Side-chain replacements in a minibinder against dihydrofolate reductase type A13

A loop arginine stood out at the binding site on Escherichia coli dihydrofolate reductase type A13, offering both a positive charge and a long side chain to pack against. The starting design was a three-helix minibinder of 72 residues. All structures and changes in binding described here were predicted, and none was measured.

Target sequence: MNPESVRIYLVAAMGANRVIGNGPDIPWKIPGEQKIFRRLTESKVVVMGRKTFESIGKPLPNRHTVVLSRQAGYSAPGCAVVSTLSHVSPSTAEHGKELYVARGAEVYALALPHANGVFLSEVHQTFEGDAFFPVLNAAEFEVVSSETIQGTITYTHSVYARRNG

Starting binder: SEEELKERIKKVIREALEALEKAEVEGEDEKVTKKKFKKLRKKFKKLYKKTKDKEDARAFRDMFFILYDEVQ

Folding the sequences together gives this model.
């Protein structure tokens, strides 16, 4: 853990084959599962890529927004901008010391090497898809809690923490 | 044009955000907000399928998914 940086968490739901999206669709409907994102991130700092931010051009409601952009001098009104997730100063995350990554295969991949933890729903079925959640290395992450929720589509929600060493 | 398609997708996403903001401010019935999102999702899917620039389309999709999760 680097005490000079904020903590970074990923929030995701994926199929058994790690699918997180299929074209314009999420492949499954699980009543209640999508509320996990809202509960974790409301009033928190959410990270998004530049083009994702530009689709709305302002911060998400009820959340603070950090925009990831390698474009020098990029400005996002109402948001902090960072060029990397490898070292984010506490002043950048002035509304808390935790940053959440909530969507985007590319942003997940960029954030995972720096993540302190992962909130992950694993759906007990495989799905067709074109976007995937990165593999969590068991040498780097350990499960600290896990609950299986039975339903028409069963899923397991697990919290992973980065190992200290 | 491809740029026109991207602007139409962004307009749908901004309409979705506006619907969420109105629902919060005005205390709108959850069913009304979900109905609006059903229509916006159909528009979004049609435009997404026409788009050739998949990198940009996936970035826009990521925002739409975030907003869609909020409605639930």
């Amino acid at each position: 853990m680097n005490p000079e940086s904020v903590r970074i968490y990923l929030v995701a739901a994926m199929g058994a084959n790690r699918v997180i999206g299929n074209g314009p669709d999420i492949p499954w409907k699980i009543p209640g599962e999508q509320k996990i994102f809202r509960r974790l991130t409301e009033s928190k700092v959410v990270v998004m890529g530049r083009k994702t931010f530009e689709s709305i051009g302002k911060p998400l409601p009820n959340r603070h927004t950090v925009v990831l952009s390698r474009q020098a001098g990029y400005s996002a009104p109402g948001c902090a901008v960072v060029s990397t997730l490898s070292h984010v100063s506490p002043s950048t995350a002035e509304h808390g010391k935790e940053l959440y990554v909530a969507r985007g295969a590319e942003v997940y991949a960029l954030a995972l090497p720096h993540a302190n933890g992962v909130f992950l729903s694993e759906v007990h079925q495989t799905f067709e898809g074109d976007a995937f959640f990165p593999v969590l290395n068991a040498a780097e992450f350990e499960v600290v809690s896990s609950e299986t929720i039975q339903g028409t589509i069963t899923y397991t929600h697990s919290v992973y923490a980065r190992r200290n060493g | 044009s491809e740029e026109e398609l991207k602007e139409r997708i962004k307009k749908v996403i901004r309409e979705a955000l506006e619907a969420l903001e109105k629902a919060e401010v005005e205390g709108e019935d959850e069913k009304v907000t979900k109905k609006k999102f059903k229509k916006l999702r159909k528009k979004f899917k049609k435009l997404y399928k026409k788009t050739k620039d998949k990198e940009d389309a996936r970035a826009f999709r990521d925002m739409f998914f975030i907003l869609y999760d909020e409605v639930q």

Target residues are labelled as such, and all others belong to the binder. Each variant was made from and compared with the running best, and its replacements were carried forward only where stated.

Variant 1. F65→D was computed to be strongly unfavorable. In helix 3, the phenylalanine had rested against target P24, D25, I26 and R103, whereas aspartate reached only the arginine. Stripping the ring from this surface and placing a negative charge near target D25 probably both contributed.

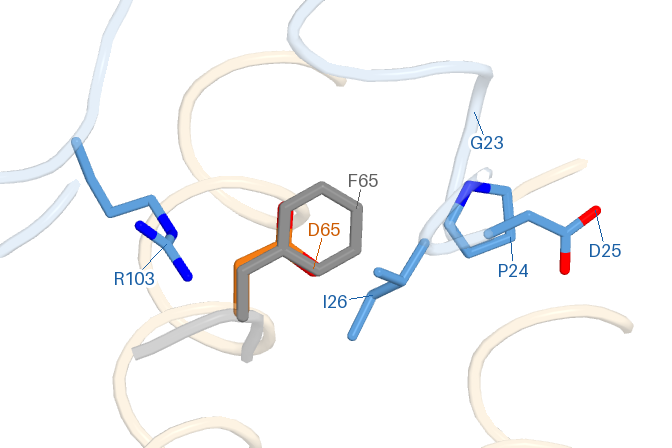
F65→D beside target P24, D25, I26 and R103, with the old side chain gray, the new one orange and target residues blue. Here and below, any dashes link polar atoms that lie close in one sampled model; the text counts only contacts that most of the models share.

Variant 2. Together, F60→S, I66→L, E70→A and V71→F in helix 3 ranked lower. Alanine gave up a salt bridge to target R63 and a backbone hydrogen bond to target R38, while serine largely withdrew from target S55. Leucine preserved the isoleucine's contacts, and F71 only grazed target R38. No single replacement could be blamed.

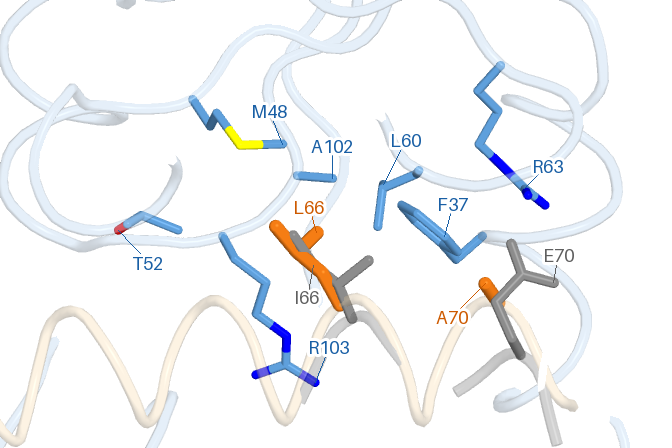
I66→L and E70→A with target F37, L60, R63 and R103.

Variant 3. R14→K left the ranking essentially unchanged. This helix 1 arginine had hydrogen-bonded to the backbone of target E54 and S55. Lysine lay against target I56 instead, perhaps offsetting that loss.

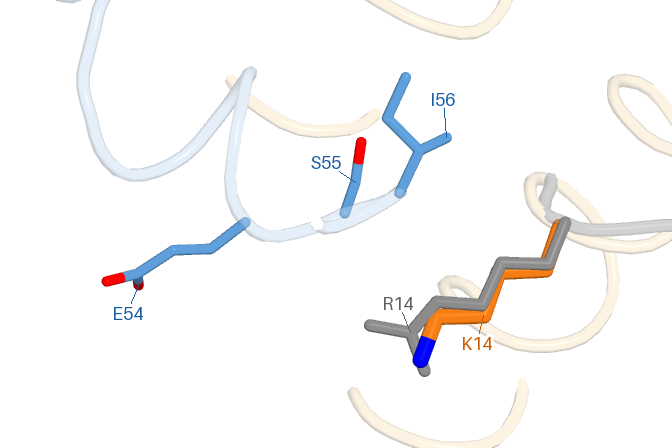
R14→K near target E54, S55 and I56.

Variant 4. E70→L was favored by the calculation and became the running best. Near the end of helix 3, leucine exchanged the glutamate's polar bonds for packing against target F37, R38, L60 and R63, and E24 took over the salt bridge to target R63. The nonpolar side chains and arginine stems of this patch plausibly suited a sizeable hydrophobic partner.

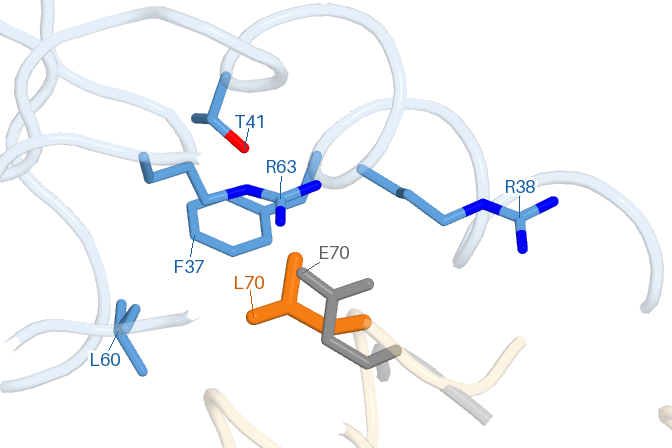
E70→L among target F37, R38, L60 and R63.

Variant 5. The combination of T51→L, R58→L, M63→Q and V71→L was computed to be neutral. In the middle of helix 3, glutamine lost the methionine's contact with target M48 but hydrogen-bonded to the backbone of target T52, possibly an even trade. None of the new leucines engaged the target consistently.

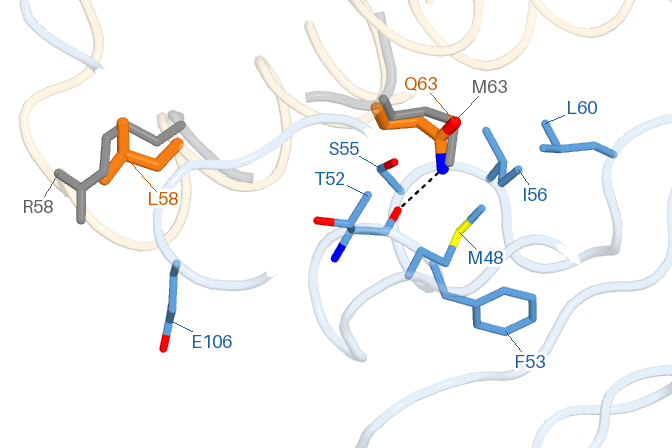
M63→Q and R58→L with target M48, T52, I56 and E106.

Variant 6. E21→D was expected neither to help nor to hurt. The shorter acid in helix 1 lost a salt bridge to target K58 and scarcely reached target P61. Either these contacts mattered little, or new ones, including a salt bridge from R58 to target D130, compensated.

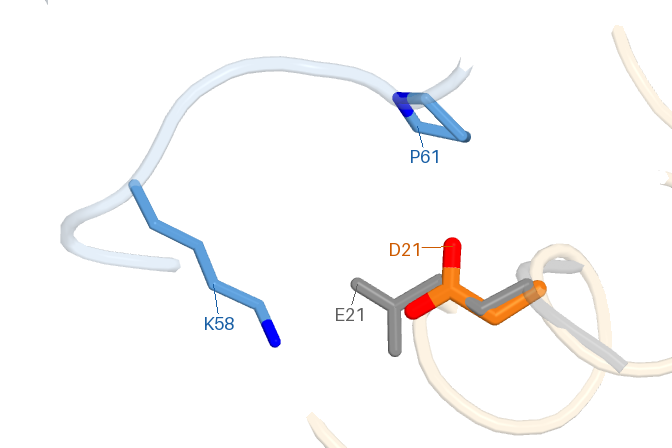
E21→D beside target K58 and P61.

Variant 7. With A23→F, the design ranked about level with the running best. The helix 1 alanine had made no lasting target contact. Phenylalanine reached target R38, but the added packing brought no evident net benefit.

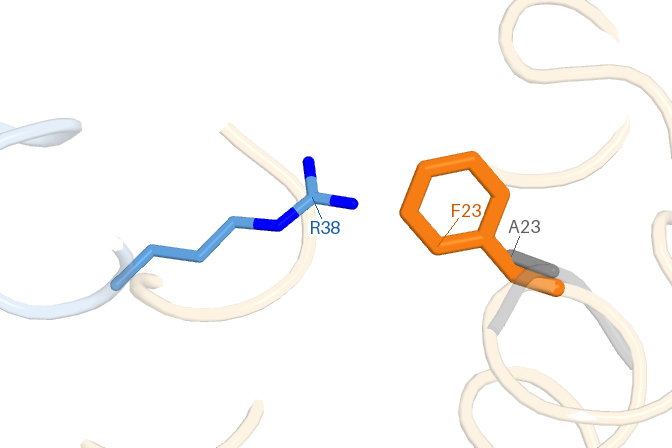
A23→F next to target R38.

Variant 8. The calculation was indifferent to Y48→M. In helix 2, tyrosine had covered target G23 and P24. Methionine retained the proline contact, suggesting that a flexible nonpolar chain could stand in for the ring.

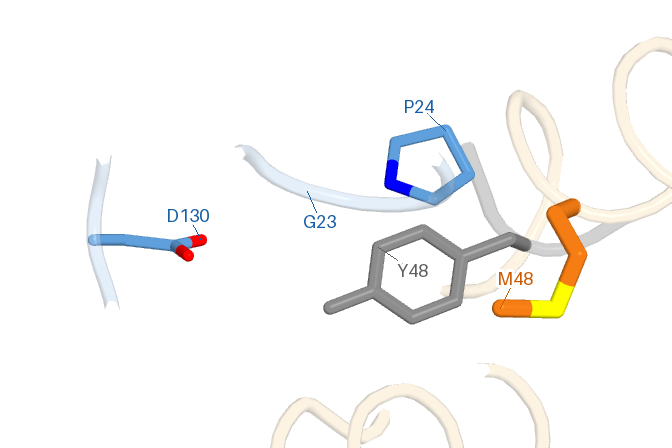
Y48→M with target G23, P24 and D130.

Variant 9. A59→G ranked slightly lower. The backbone hydrogen bond to target T52 survived, but packing against target K51 disappeared with the methyl group. Glycine's flexibility may also have made helix 3 less stable.

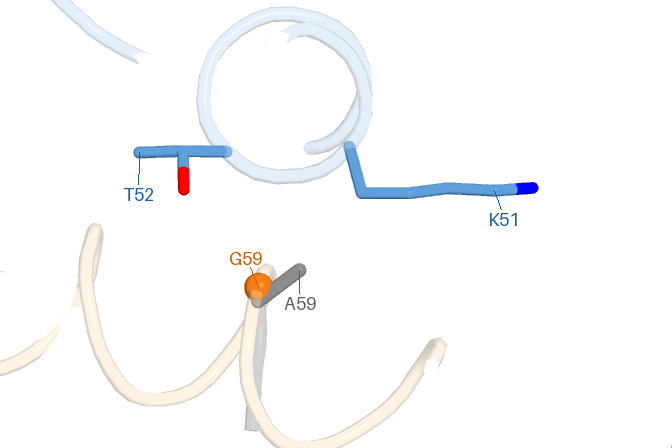
A59→G beside target K51 and T52.

Variant 10. The calculation strongly disfavored K10→Q, M63→N, D69→T and L70→E as a set. Glutamate at position 70 formed salt bridges to target R38 and R63 but surrendered the leucine's packing, and threonine replaced the salt bridge to target R103 with a hydrogen bond. N63 traded contact with target M48 for hydrogen bonds, while Q10 stayed against target S55. Reversing variant 4 probably explained part of the decline, although the contributions were not separated.

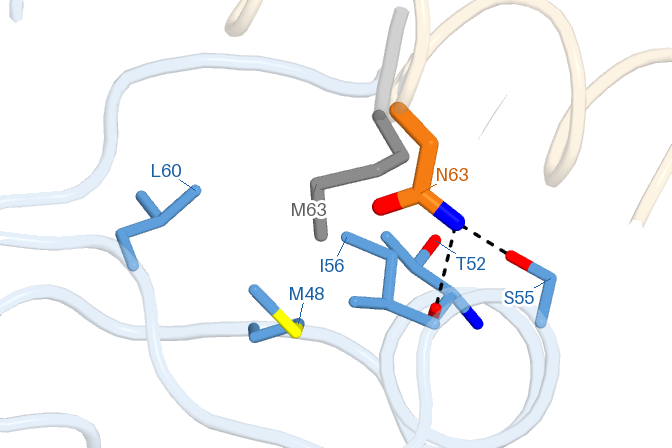
M63→N among target M48, T52, S55 and I56.

Variant 11. L17→Q, E24→A, F44→L and A59→Y together made no appreciable computed difference. Glutamine added a hydrogen bond to the backbone of target P59, and tyrosine added one to target E106. These gains may have balanced the losses, as A24 no longer reached target N62 or R63 and L44 merely brushed target P24.

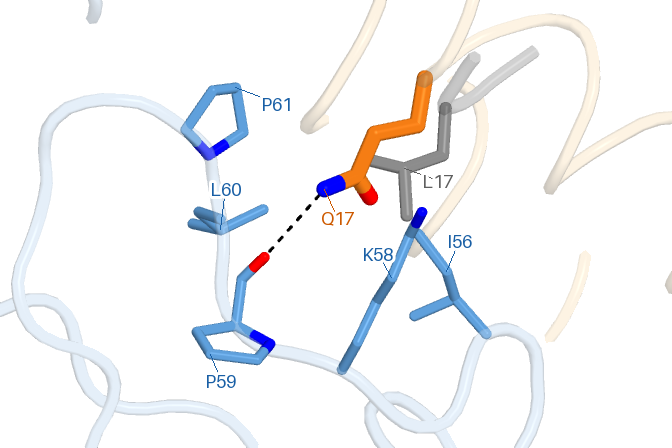
L17→Q with target I56, K58, P59 and P61.

Variant 12. L17→F ranked alongside the running best. Both side chains packed from helix 1 against target I56, K58 and P61. The larger ring thus found no new partner, and nearby E21 and E24 lost their salt bridges.

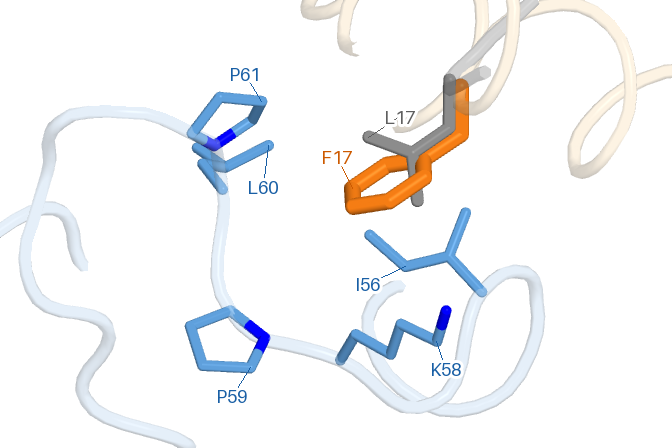
L17→F near target I56, K58 and P61.

Variant 13. V25→E, T51→L, R58→L and M63→A were jointly expected to help, and all four entered the running best. Alanine kept only target I56 among the methionine's partners, and the other new residues had no persistent target contact. I13 also came to touch target I56, but the contacts did not explain the gain. Variant 5 had included T51→L and R58→L without net benefit, which hinted at a role for A63 or E25 without isolating either.

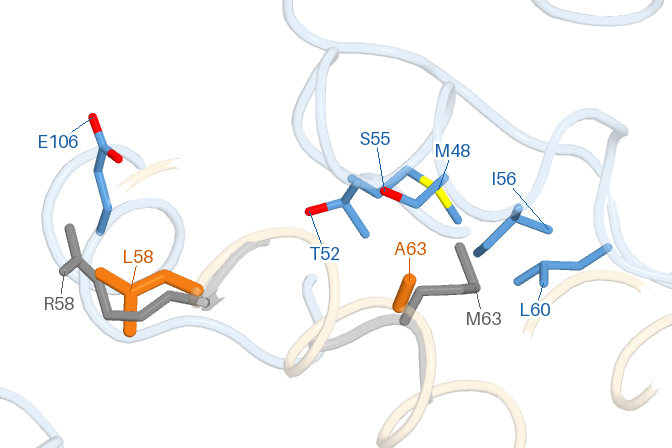
M63→A and R58→L with target M48, T52, I56 and E106.

Variant 14. The set E21→I, A59→L, R61→M and Q72→H was computed to be unfavorable. In helix 3, methionine lost the arginine's salt bridge to target D130 and its hydrogen bond to the backbone of target G23. Isoleucine dropped the salt bridge to target K58, although E18 supplied another. L59 remained against target K51, and H72 gained a backbone hydrogen bond with target K35. Losing R61 was a plausible cause but was not tested alone.

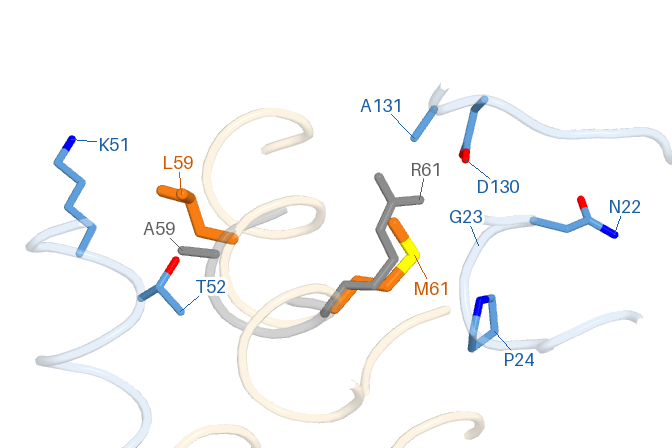
R61→M and A59→L near target G23, K51 and D130.

Variant 15. E15→K did not noticeably move the ranking. Neither side chain at this helix 1 position held a contact with the target, which probably explained why charge reversal was tolerated.

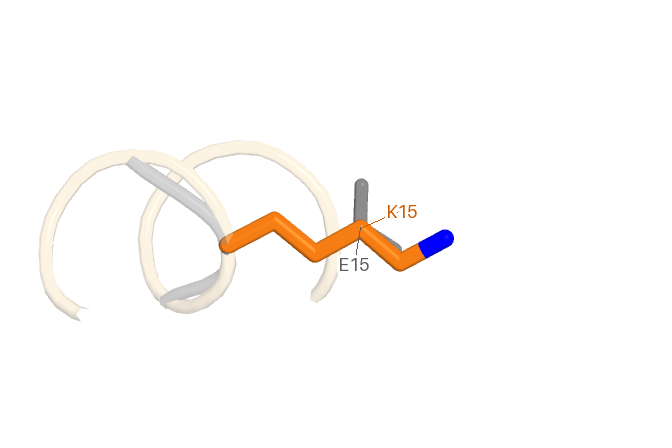
E15→K, with no target residue close enough to be drawn.

Variant 16. F60→S alone was neither favored nor disfavored by the calculation. Serine lost most of the ring's contact with target S55, so that packing appeared dispensable. This pointed toward the other replacements in variant 2, although the surrounding sequence had since changed.

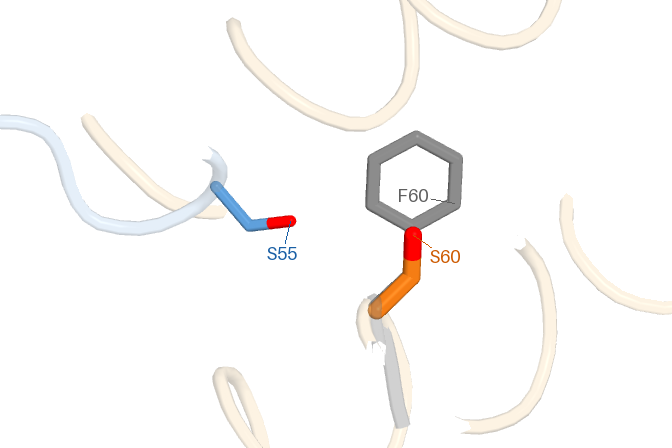
F60→S beside target S55.

Variant 17. E24→I ranked higher and was adopted. The helix 1 glutamate had formed a salt bridge to target R63 but also sat near the like charge of target E42. Isoleucine kept the packing against target P61 and extended it to target N62. Relief of repulsion and a better nonpolar fit may have outweighed the lost salt bridge. Alanine here, in the mixed variant 11, had removed the charge without supplying any packing.

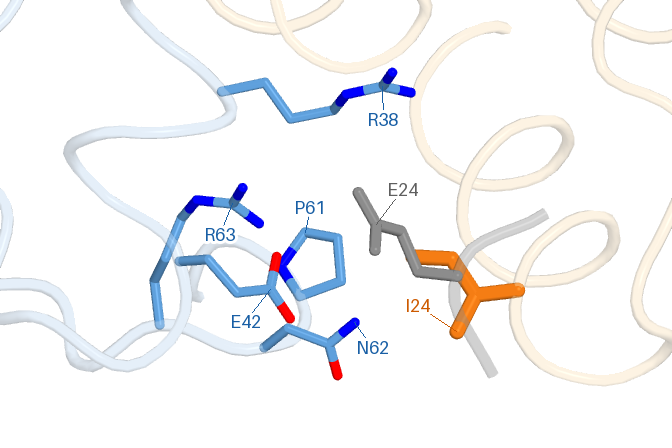
E24→I with target E42, P61, N62 and R63.

The best design overall was variant 17, which carried E24→I, V25→E, T51→L, R58→L, M63→A and E70→L. It ranked far higher than the start, and its interface was predicted with confidence.

Final binder: SEEELKERIKKVIREALEALEKAIEEGEDEKVTKKKFKKLRKKFKKLYKKLKDKEDALAFRDAFFILYDLVQ

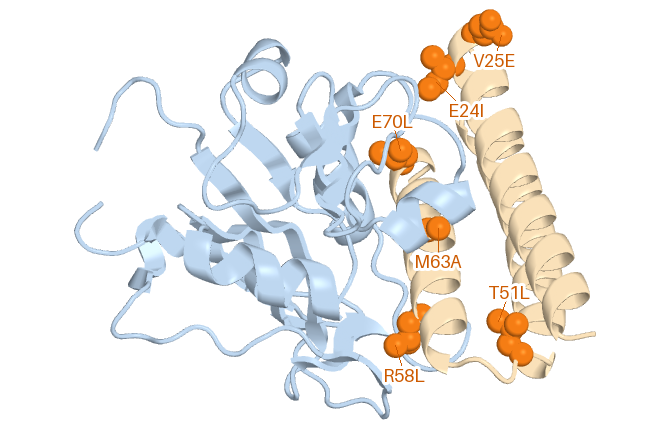
The final complex, with the target pale blue, the binder pale orange and side chains that differ from the start as orange spheres.

Overall, the predictions favored hydrophobic side chains at two positions where glutamates had formed salt bridges: leucine at 70, against target F37 and R63, and isoleucine at 24, against target P61 and N62. Around target R103, they strongly preferred phenylalanine to aspartate at 65, with nonpolar I66 and acidic D69 completing that part of the modelled interface. Alanine was slightly preferred to glycine at 59, beside target K51. Support for D69, for a small residue at 63 and for an arginine at 61 facing target D130 came only from combined replacements and was less certain.

Positions 14, 15, 17, 21, 23, 48 and 60 tolerated the single replacements tried. The calculation favored avoiding acids at 24, 65 and 70 and glycine at 59, and suggested that nonpolar packing could be worth more than a salt bridge, even beside this target's arginines.